Our target is a Knr4/Smi1-like domain-containing protein from Bacilli, or possibly one domain of it. Its site combines aromatic side chains, a glycine-rich loop and a scattering of acidic residues.

Here is the target's sequence: MWREFVTSISNEHYFKEPATKYEIDQIQKDLNVELPEELAGLLNETNGVFDNWNCPLIWSASQIVKDNLFFRNFDDYKDIYMPFDNLFFFSEAGNGDLFCYAILKNGNIEKNDIYVWNHEDDSRTWVAASLKQFIEGWLTDKIGV

And here is our starting design, a minibinder of 67 residues: SEEYKKLLRKLKIYFPSGPLEERGMTEEEAIEAMKKFEELKKNNPEFFKKKVSYRPVIKKLLEEIRQ

In silico complex, binder last:
């Protein structure tokens, strides 16, 4: 249970109503990808995970759609960053760096590995082996940027 | 200018769906806030560890400019 997992580590996060099937389907339709099982499971329990400053640890379904499309389509980034089409952003470090899954050439997310995109140098670096490991490591300060 | 465009690009990294599109703020207000933010970050490096979210700080600066 994702809500219980997060609250077992932190008392400074809050949750929302589950994402609807429509909202989850919109992610998959608009980004042309099937959600990884862990992220889909989390969104079925809560539409994002937020701290007391309303800063998302896990983005809502609407933010996932909106911001992934923004990064993929914003022309001003094309001169300074490699394309974002192979990244699926779902979380933020707060300093501009973003956490993501890798989208394979077949259009699928087939690995649970989590990466961080560094906004200052465009690096794409492995962070965790799974969403669960990422959340635990981030909230216990074992993972940083 | 190129410096102003760079600041706006940075703002969109922190707030991709944010203040310019959703709050009706002008580019001049956004540039002023980003200038204040960059100075605050420069002068307070230990406070601005990578795990500190920049979004609430920038949001507060934007609110102070708009009153």
């Amino acid at each position: 249970m994702w809500r219980e997992f997060v609250t077992s580590i932190s008392n400074e996060h809050y949750f929302k109503e589950p994402a609807t099937k429509y909202e989850i389907d919109q992610i998959q339709k608009d980004l042309n990808v099937e959600l990884p099982e862990e992220l889909a499971g989390l969104l079925n329990e809560t539409n994002g995970v937020f701290d007391n400053w309303n800063c998302p640890l896990i983005w809502s379904a609407s933010q996932i759609v909106k911001d992934n499309l923004f990064f993929r389509n914003f022309d001003d980034y094309k001169d300074i960053y490699m394309p974002f089409d192979n990244l699926f952003f779902f979380s933020e470090a707060g300093n501009g760096d973003l956490f993501c899954y890798a989208i394979l050439k077949n259009g699928n997310i087939e690995k649970n590995d989590i990466y961080v995109w560094n906004h200052e140098d465009d690096s794409r670096t492995w962070v965790a082996a799974s969403l669960k490991q990422f959340i635990e490591g981030w909230l216990t300060d074992k993972i940083g940027v | 200018s190129e410096e102003y465009k760079k600041l706006l690009r940075k703002l969109k990294i922190y707030f991709p769906s944010g203040p310019l599109e959703e709050r009706g703020m002008t580019e001049e207000e956004a540039i002023e806030a980003m200038k204040k933010f960059e100075e605050l970050k420069k002068n307070n490096p230990e406070f601005f560890k990578k795990k500190v979210s920049y979004r609430p700080v920038i949001k507060k600066l934007l609110e102070e400019i708009r009153q």

Every structure and every effect I describe comes from computational prediction, and none from measurement.

At the start, the binder's first helix lays Lys12, Ile13 and Tyr14 across the site, and the following loop adds Pro16 and Ser17. Farther along the binder, Lys51, Tyr54 and Arg55 form a second group of contacts.

We begin with I13Y, and with it introduced, the predicted affinity falls. The binder's Ile13 rests against the target's Tyr77, Tyr81, Gly96 and His119, and its backbone hydrogen-bonds to Tyr77. The tyrosine variant cannot be placed reliably, so I can only suggest that its ring is too bulky for this space.

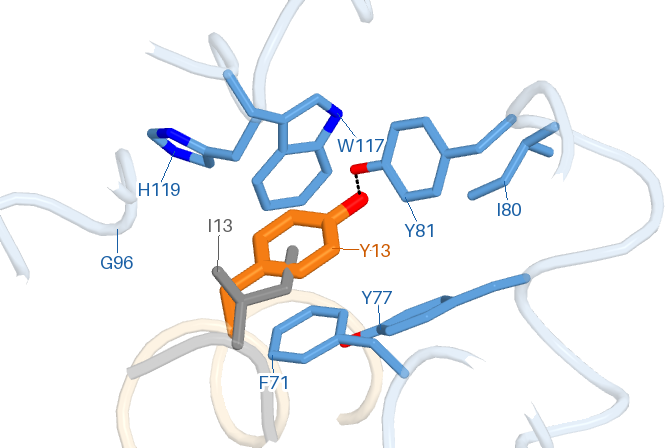
I13Y is shown with the old side chain in gray, the new one in orange, and target residues including Tyr77, Tyr81 and His119 in blue. Dashes in these pictures mark polar contacts in a single prediction; the text counts only contacts that most of the models share.

With I13M, the modelled association seems to deteriorate. Methionine touches the same target residues, but the backbone hydrogen bond goes, while the binder's Pro56 picks up the target's Trp53. Perhaps a flexible chain fills this hollow less well than branched isoleucine. We keep the starting design.

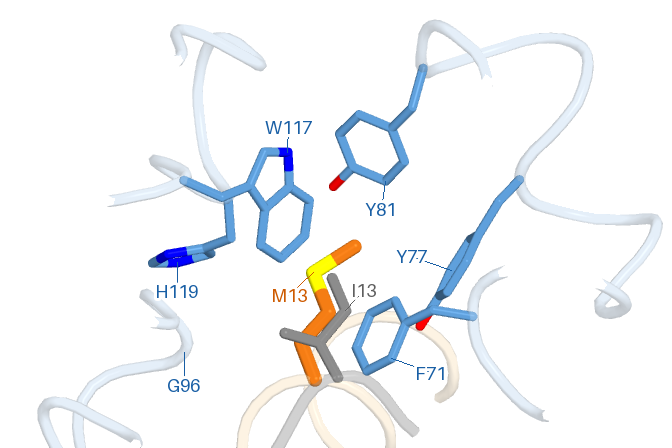
I13M is shown among the target's Tyr77, Tyr81, Gly96 and His119.

With R55K, the predicted affinity rises. In the binder's fourth helix, arginine and lysine both form a salt bridge with the target's Glu92, so the contacts don't explain the gain. We carry Lys55 forward in the best design so far.

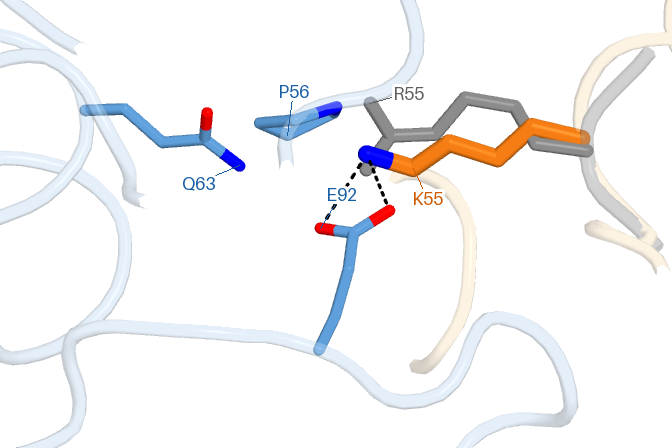
R55K is shown beside the target's Pro56, Gln63 and Glu92.

With R9K/K51S introduced, the computed affinity falls sharply. Arg9, in the binder's first helix, lies against the target's Asp76 and Tyr77, with a backbone hydrogen bond to the latter. The binder's loop residue Lys51 forms a salt bridge with the target's Asp141 and hydrogen-bonds to the backbone of Trp138 and Ile143. The variant has no dependable pose, and this pair alone can't tell us which mutation costs more.

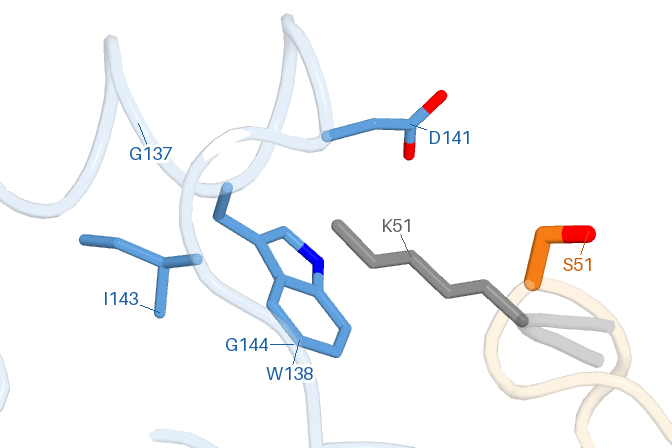
K51S, one of the pair, is shown near the target's Trp138, Asp141 and Ile143.

With P16Y, the modelled association seems to weaken. The binder's loop proline touches the target's Asp67, Phe70 and Phe71. Tyrosine keeps those and reaches Trp59 and Leu98, while the binder's Arg9 gains the target's Ile80. So added contact is no guarantee of improvement. A large ring may be a poor match for this partly acidic spot.

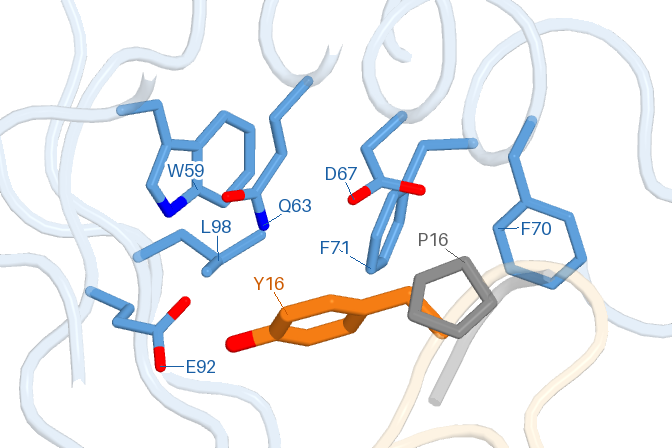
P16Y is shown with the target's Trp59, Asp67, Phe70, Phe71 and Leu98.

With I13V/Y54M, the predicted affinity drops steeply, and no reliable pose emerges. Valine shortens the binder side chain that meets the target's Gly96 and His119. Methionine replaces the ring of Tyr54, a fourth-helix residue that leans on the target's Asn95 and pairs backbone to backbone with Gly94. Either mutation might loosen the fit against that loop.

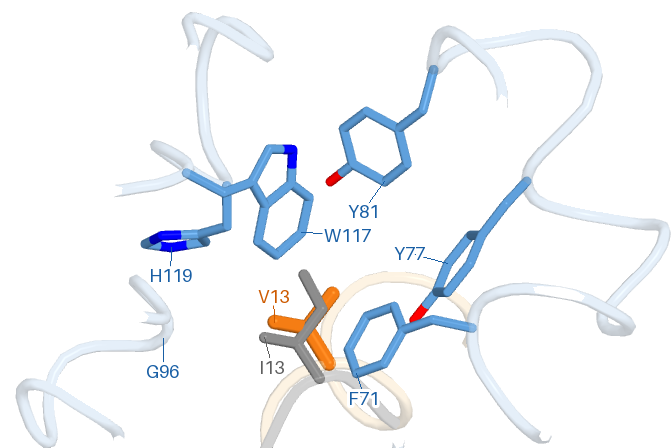
I13V, one of the pair, is shown among the target's Tyr77, Gly96 and His119.

With I13Q introduced, the expected affinity falls a long way. We have no trustworthy new contacts to inspect, but glutamine would bring a polar amide into largely aromatic surroundings, where it may give up water without finding good hydrogen-bond partners.

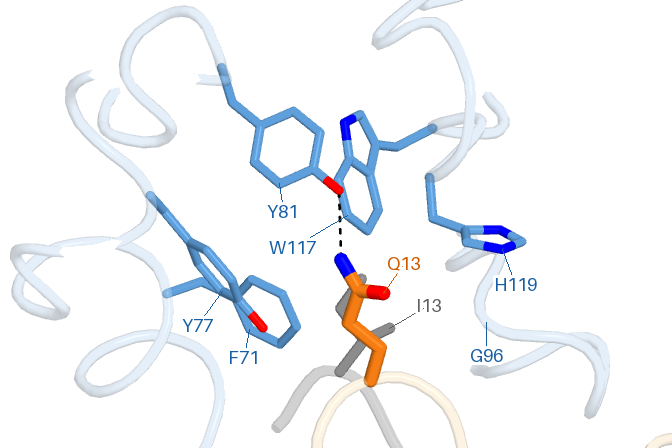
I13Q is shown with the target's Phe71, Tyr77, Tyr81 and Trp117.

With K51Y, the modelled association seems to deteriorate badly, leaving the binder's placement uncertain. Tyrosine has no positive charge for the target's Asp141, and its hydroxyl is probably a poor substitute for the ammonium group that bonds to the backbone of Trp138 and Ile143.

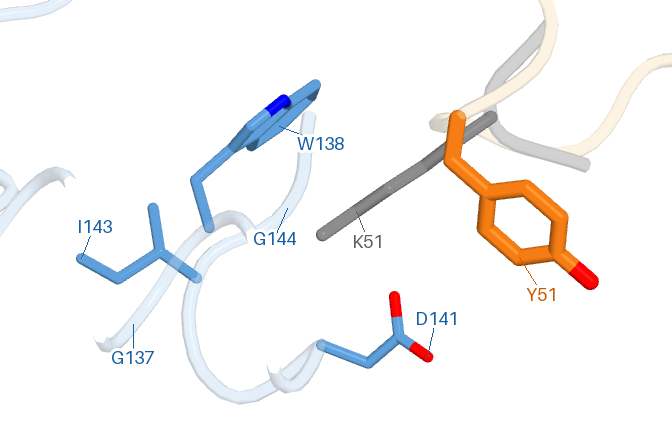
K51Y is shown beside the target's Trp138, Asp141 and Ile143.

With Y14A, the predicted affinity plunges. The binder's Tyr14 covers the target's Asn95 and Gly96 and hydrogen-bonds to the Asn95 backbone. The alanine variant finds no convincing pose. Glycine leaves a loop's backbone exposed for a flat ring to lie on, and a methyl group presumably covers too little of it.

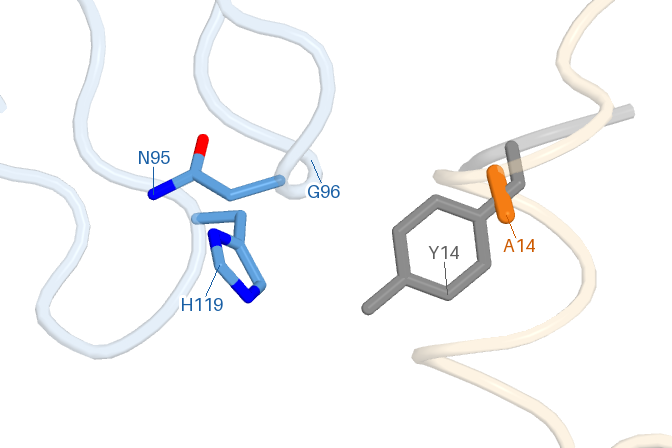
Y14A is shown against the target's Asn95, Gly96 and His119.

With K51S introduced alone, the computed affinity falls. Serine, short and uncharged, keeps none of lysine's contacts, and the binder's Pro56 also leaves the target's Cys55. The loss is milder than with R9K/K51S, which suggests that R9K adds harm of its own in that pair.

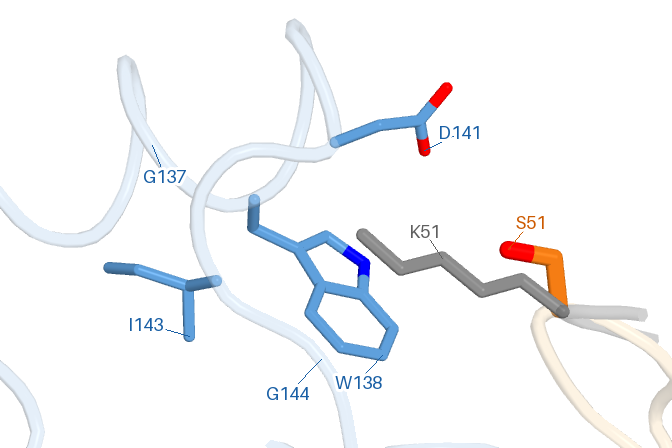
K51S is shown with the target's Trp138, Asp141, Ile143 and Gly144.

With I13E, the modelled association seems to suffer severely, and the pose is unresolved. Where isoleucine meets the target's Gly96 and His119, we would now be burying a negative charge, which is likely to be costly.

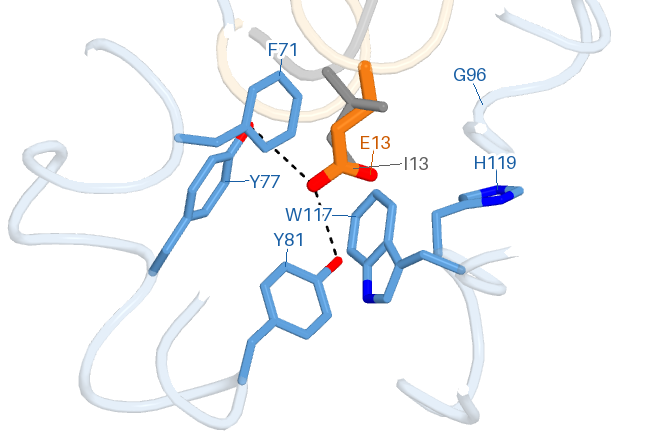
I13E is shown among the target's Tyr81, Gly96, Trp117 and His119.

With Y14W, the predicted affinity declines. Tryptophan still lies on the target's Asn95 and Gly96 and still bonds to the Asn95 backbone, so the contacts leave the loss unexplained. It does fare better than alanine, consistent with a preference for a ring. The best design so far still carries only R55K.

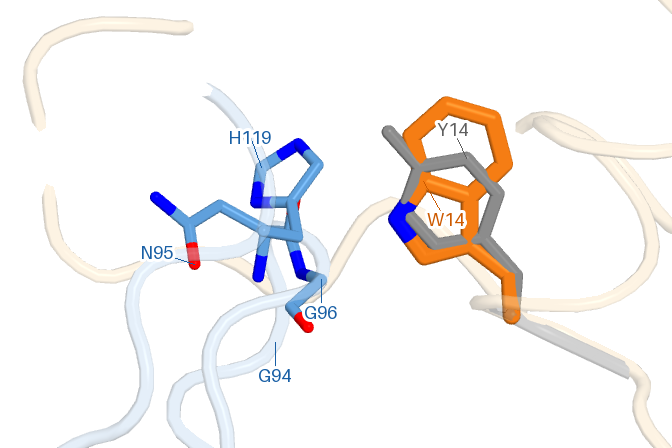
Y14W is shown beside the target's Gly94, Asn95, Gly96 and His119.

With P16K/S53H introduced, the computed affinity rises. The binder's Lys16 lies along the target's Trp59, Asp67 and Phe71 and forms a salt bridge with Glu92, which the binder's Lys55 gives up. At binder loop position 53, serine touches only the target's Cys55, whereas histidine also reaches Gly94. Elsewhere, the binder's Ile13 gains contact with the target's Tyr81, and its Ser17 gains hydrogen bonds to the target's Asp67. Lysine plausibly suits this spot by offering a hydrocarbon stem to the rings and a charged tip to the acid, but we can't divide the credit. Both mutations go forward.

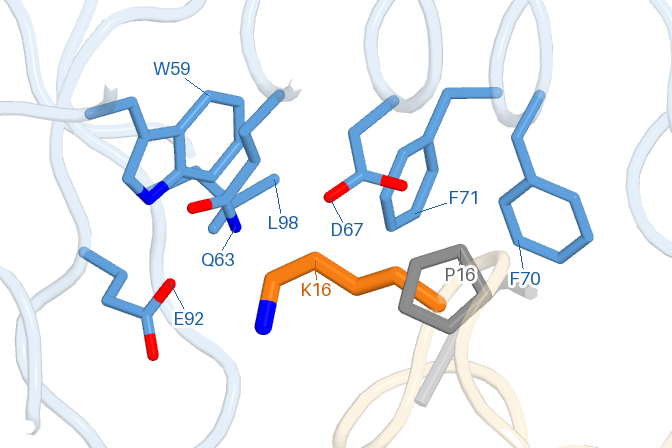
P16K, one of the pair, is shown with the target's Trp59, Asp67, Phe71 and Glu92.

With S17V, the modelled association seems to improve greatly. The binder's loop serine hydrogen-bonds to the target's Asp67 and rests on Phe70, while valine only grazes Phe70. But look at the binder's first helix. Arg9 now lies against the target's Tyr77 and Tyr81 and hydrogen-bonds to Tyr81. Arg9 and Ile13 lose their backbone bonds to Tyr77, and the binder's Lys12 leaves Phe70. I infer that the gain comes from the binder settling differently, since valine itself touches so little. This becomes the best design so far.

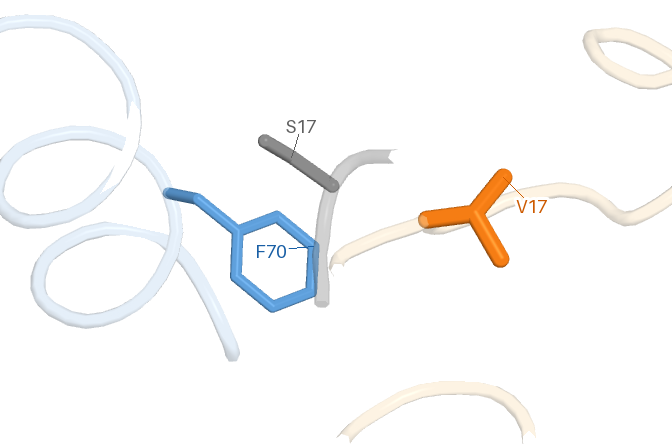
S17V is shown near the target's Phe70, with the old binder laid onto the new pose.

With Y14S/H53M, the predicted affinity falls heavily, and the binder has no clear placement. We lose the tyrosine ring from the target's Asn95, Gly96 and His119, and the histidine ring from its Cys55, Glu92 and Gly94. The Y14A result makes Y14S a suspect, though neither mutation is isolated here.

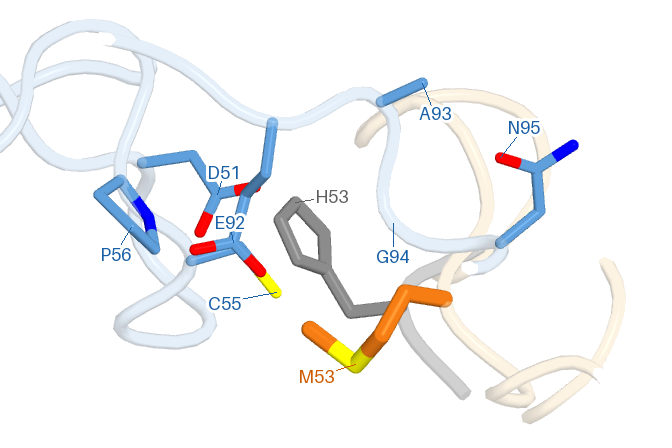
H53M, one of the pair, is shown beside the target's Cys55, Glu92 and Gly94.

With K16E introduced, the expected affinity falls sharply. The binder's Lys16 bridges to the target's Glu92 and touches Trp59, Asp67, Phe70 and Phe71. Glutamate holds no lasting contact, probably because Asp67 and Glu92 repel it. The binder's Arg9 also loses its hold on the target's Tyr81 and His119, and new contacts from the binder's Ile13 and Val17 don't compensate.

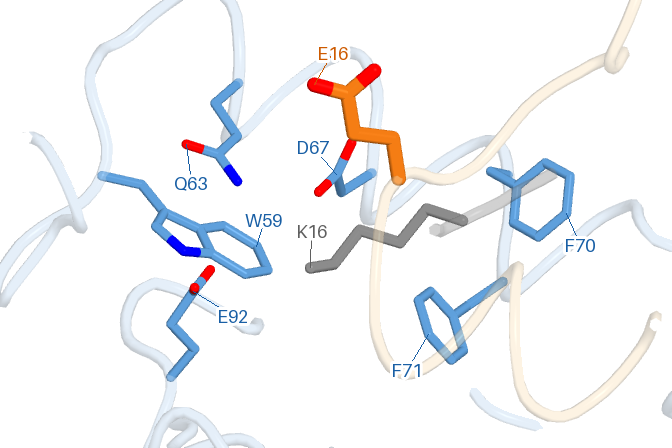
K16E is shown among the target's Trp59, Asp67, Phe70, Phe71 and Glu92.

The best design overall therefore carries P16K/S17V/S53H/R55K, and it is predicted to bind far better than the start, with a confidently modelled interface.

Here is its sequence: SEEYKKLLRKLKIYFKVGPLEERGMTEEEAIEAMKKFEELKKNNPEFFKKKVHYKPVIKKLLEEIRQ

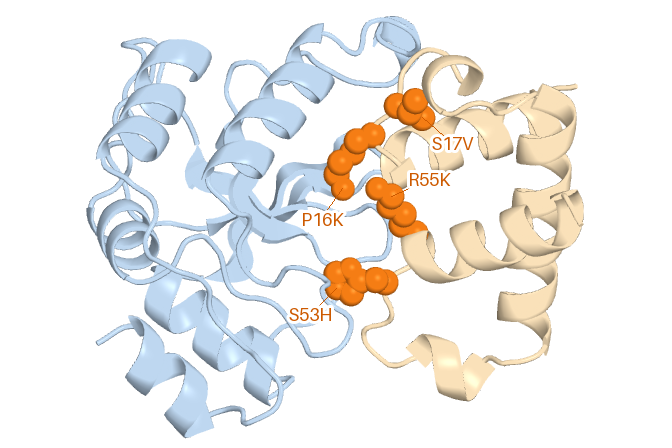
The whole final complex is shown with the target in pale blue, the binder in pale orange, and side chains that differ from the start as orange spheres.

So what does this target want from a binder? In the first helix, the predictions favor isoleucine at 13, nestled among the target's Phe71, Phe74, Tyr81, Gly96, Trp117 and His119. They favor tyrosine at 14, lying over the target's Asn95 and Gly96, and probably arginine at 9, reaching its Tyr77, Tyr81 and His119. In the binder's loops, they favor lysine at 51 for the target's Asp141 and nearby backbone, and lysine at 16 for its Glu92, accompanied by histidine at 53. Valine is preferred to serine at 17, apparently for how the binder sits. In the fourth helix, Tyr54 keeps its backbone bond to the target's Gly94, and lysine is preferred to arginine at 55, for reasons that remain unclear.

The predictions argue against replacing the binder's Ile13 with anything bulkier, more flexible or polar, against shrinking or enlarging Tyr14, against removing the charge at 51, and against tyrosine or, especially, an acid at 16.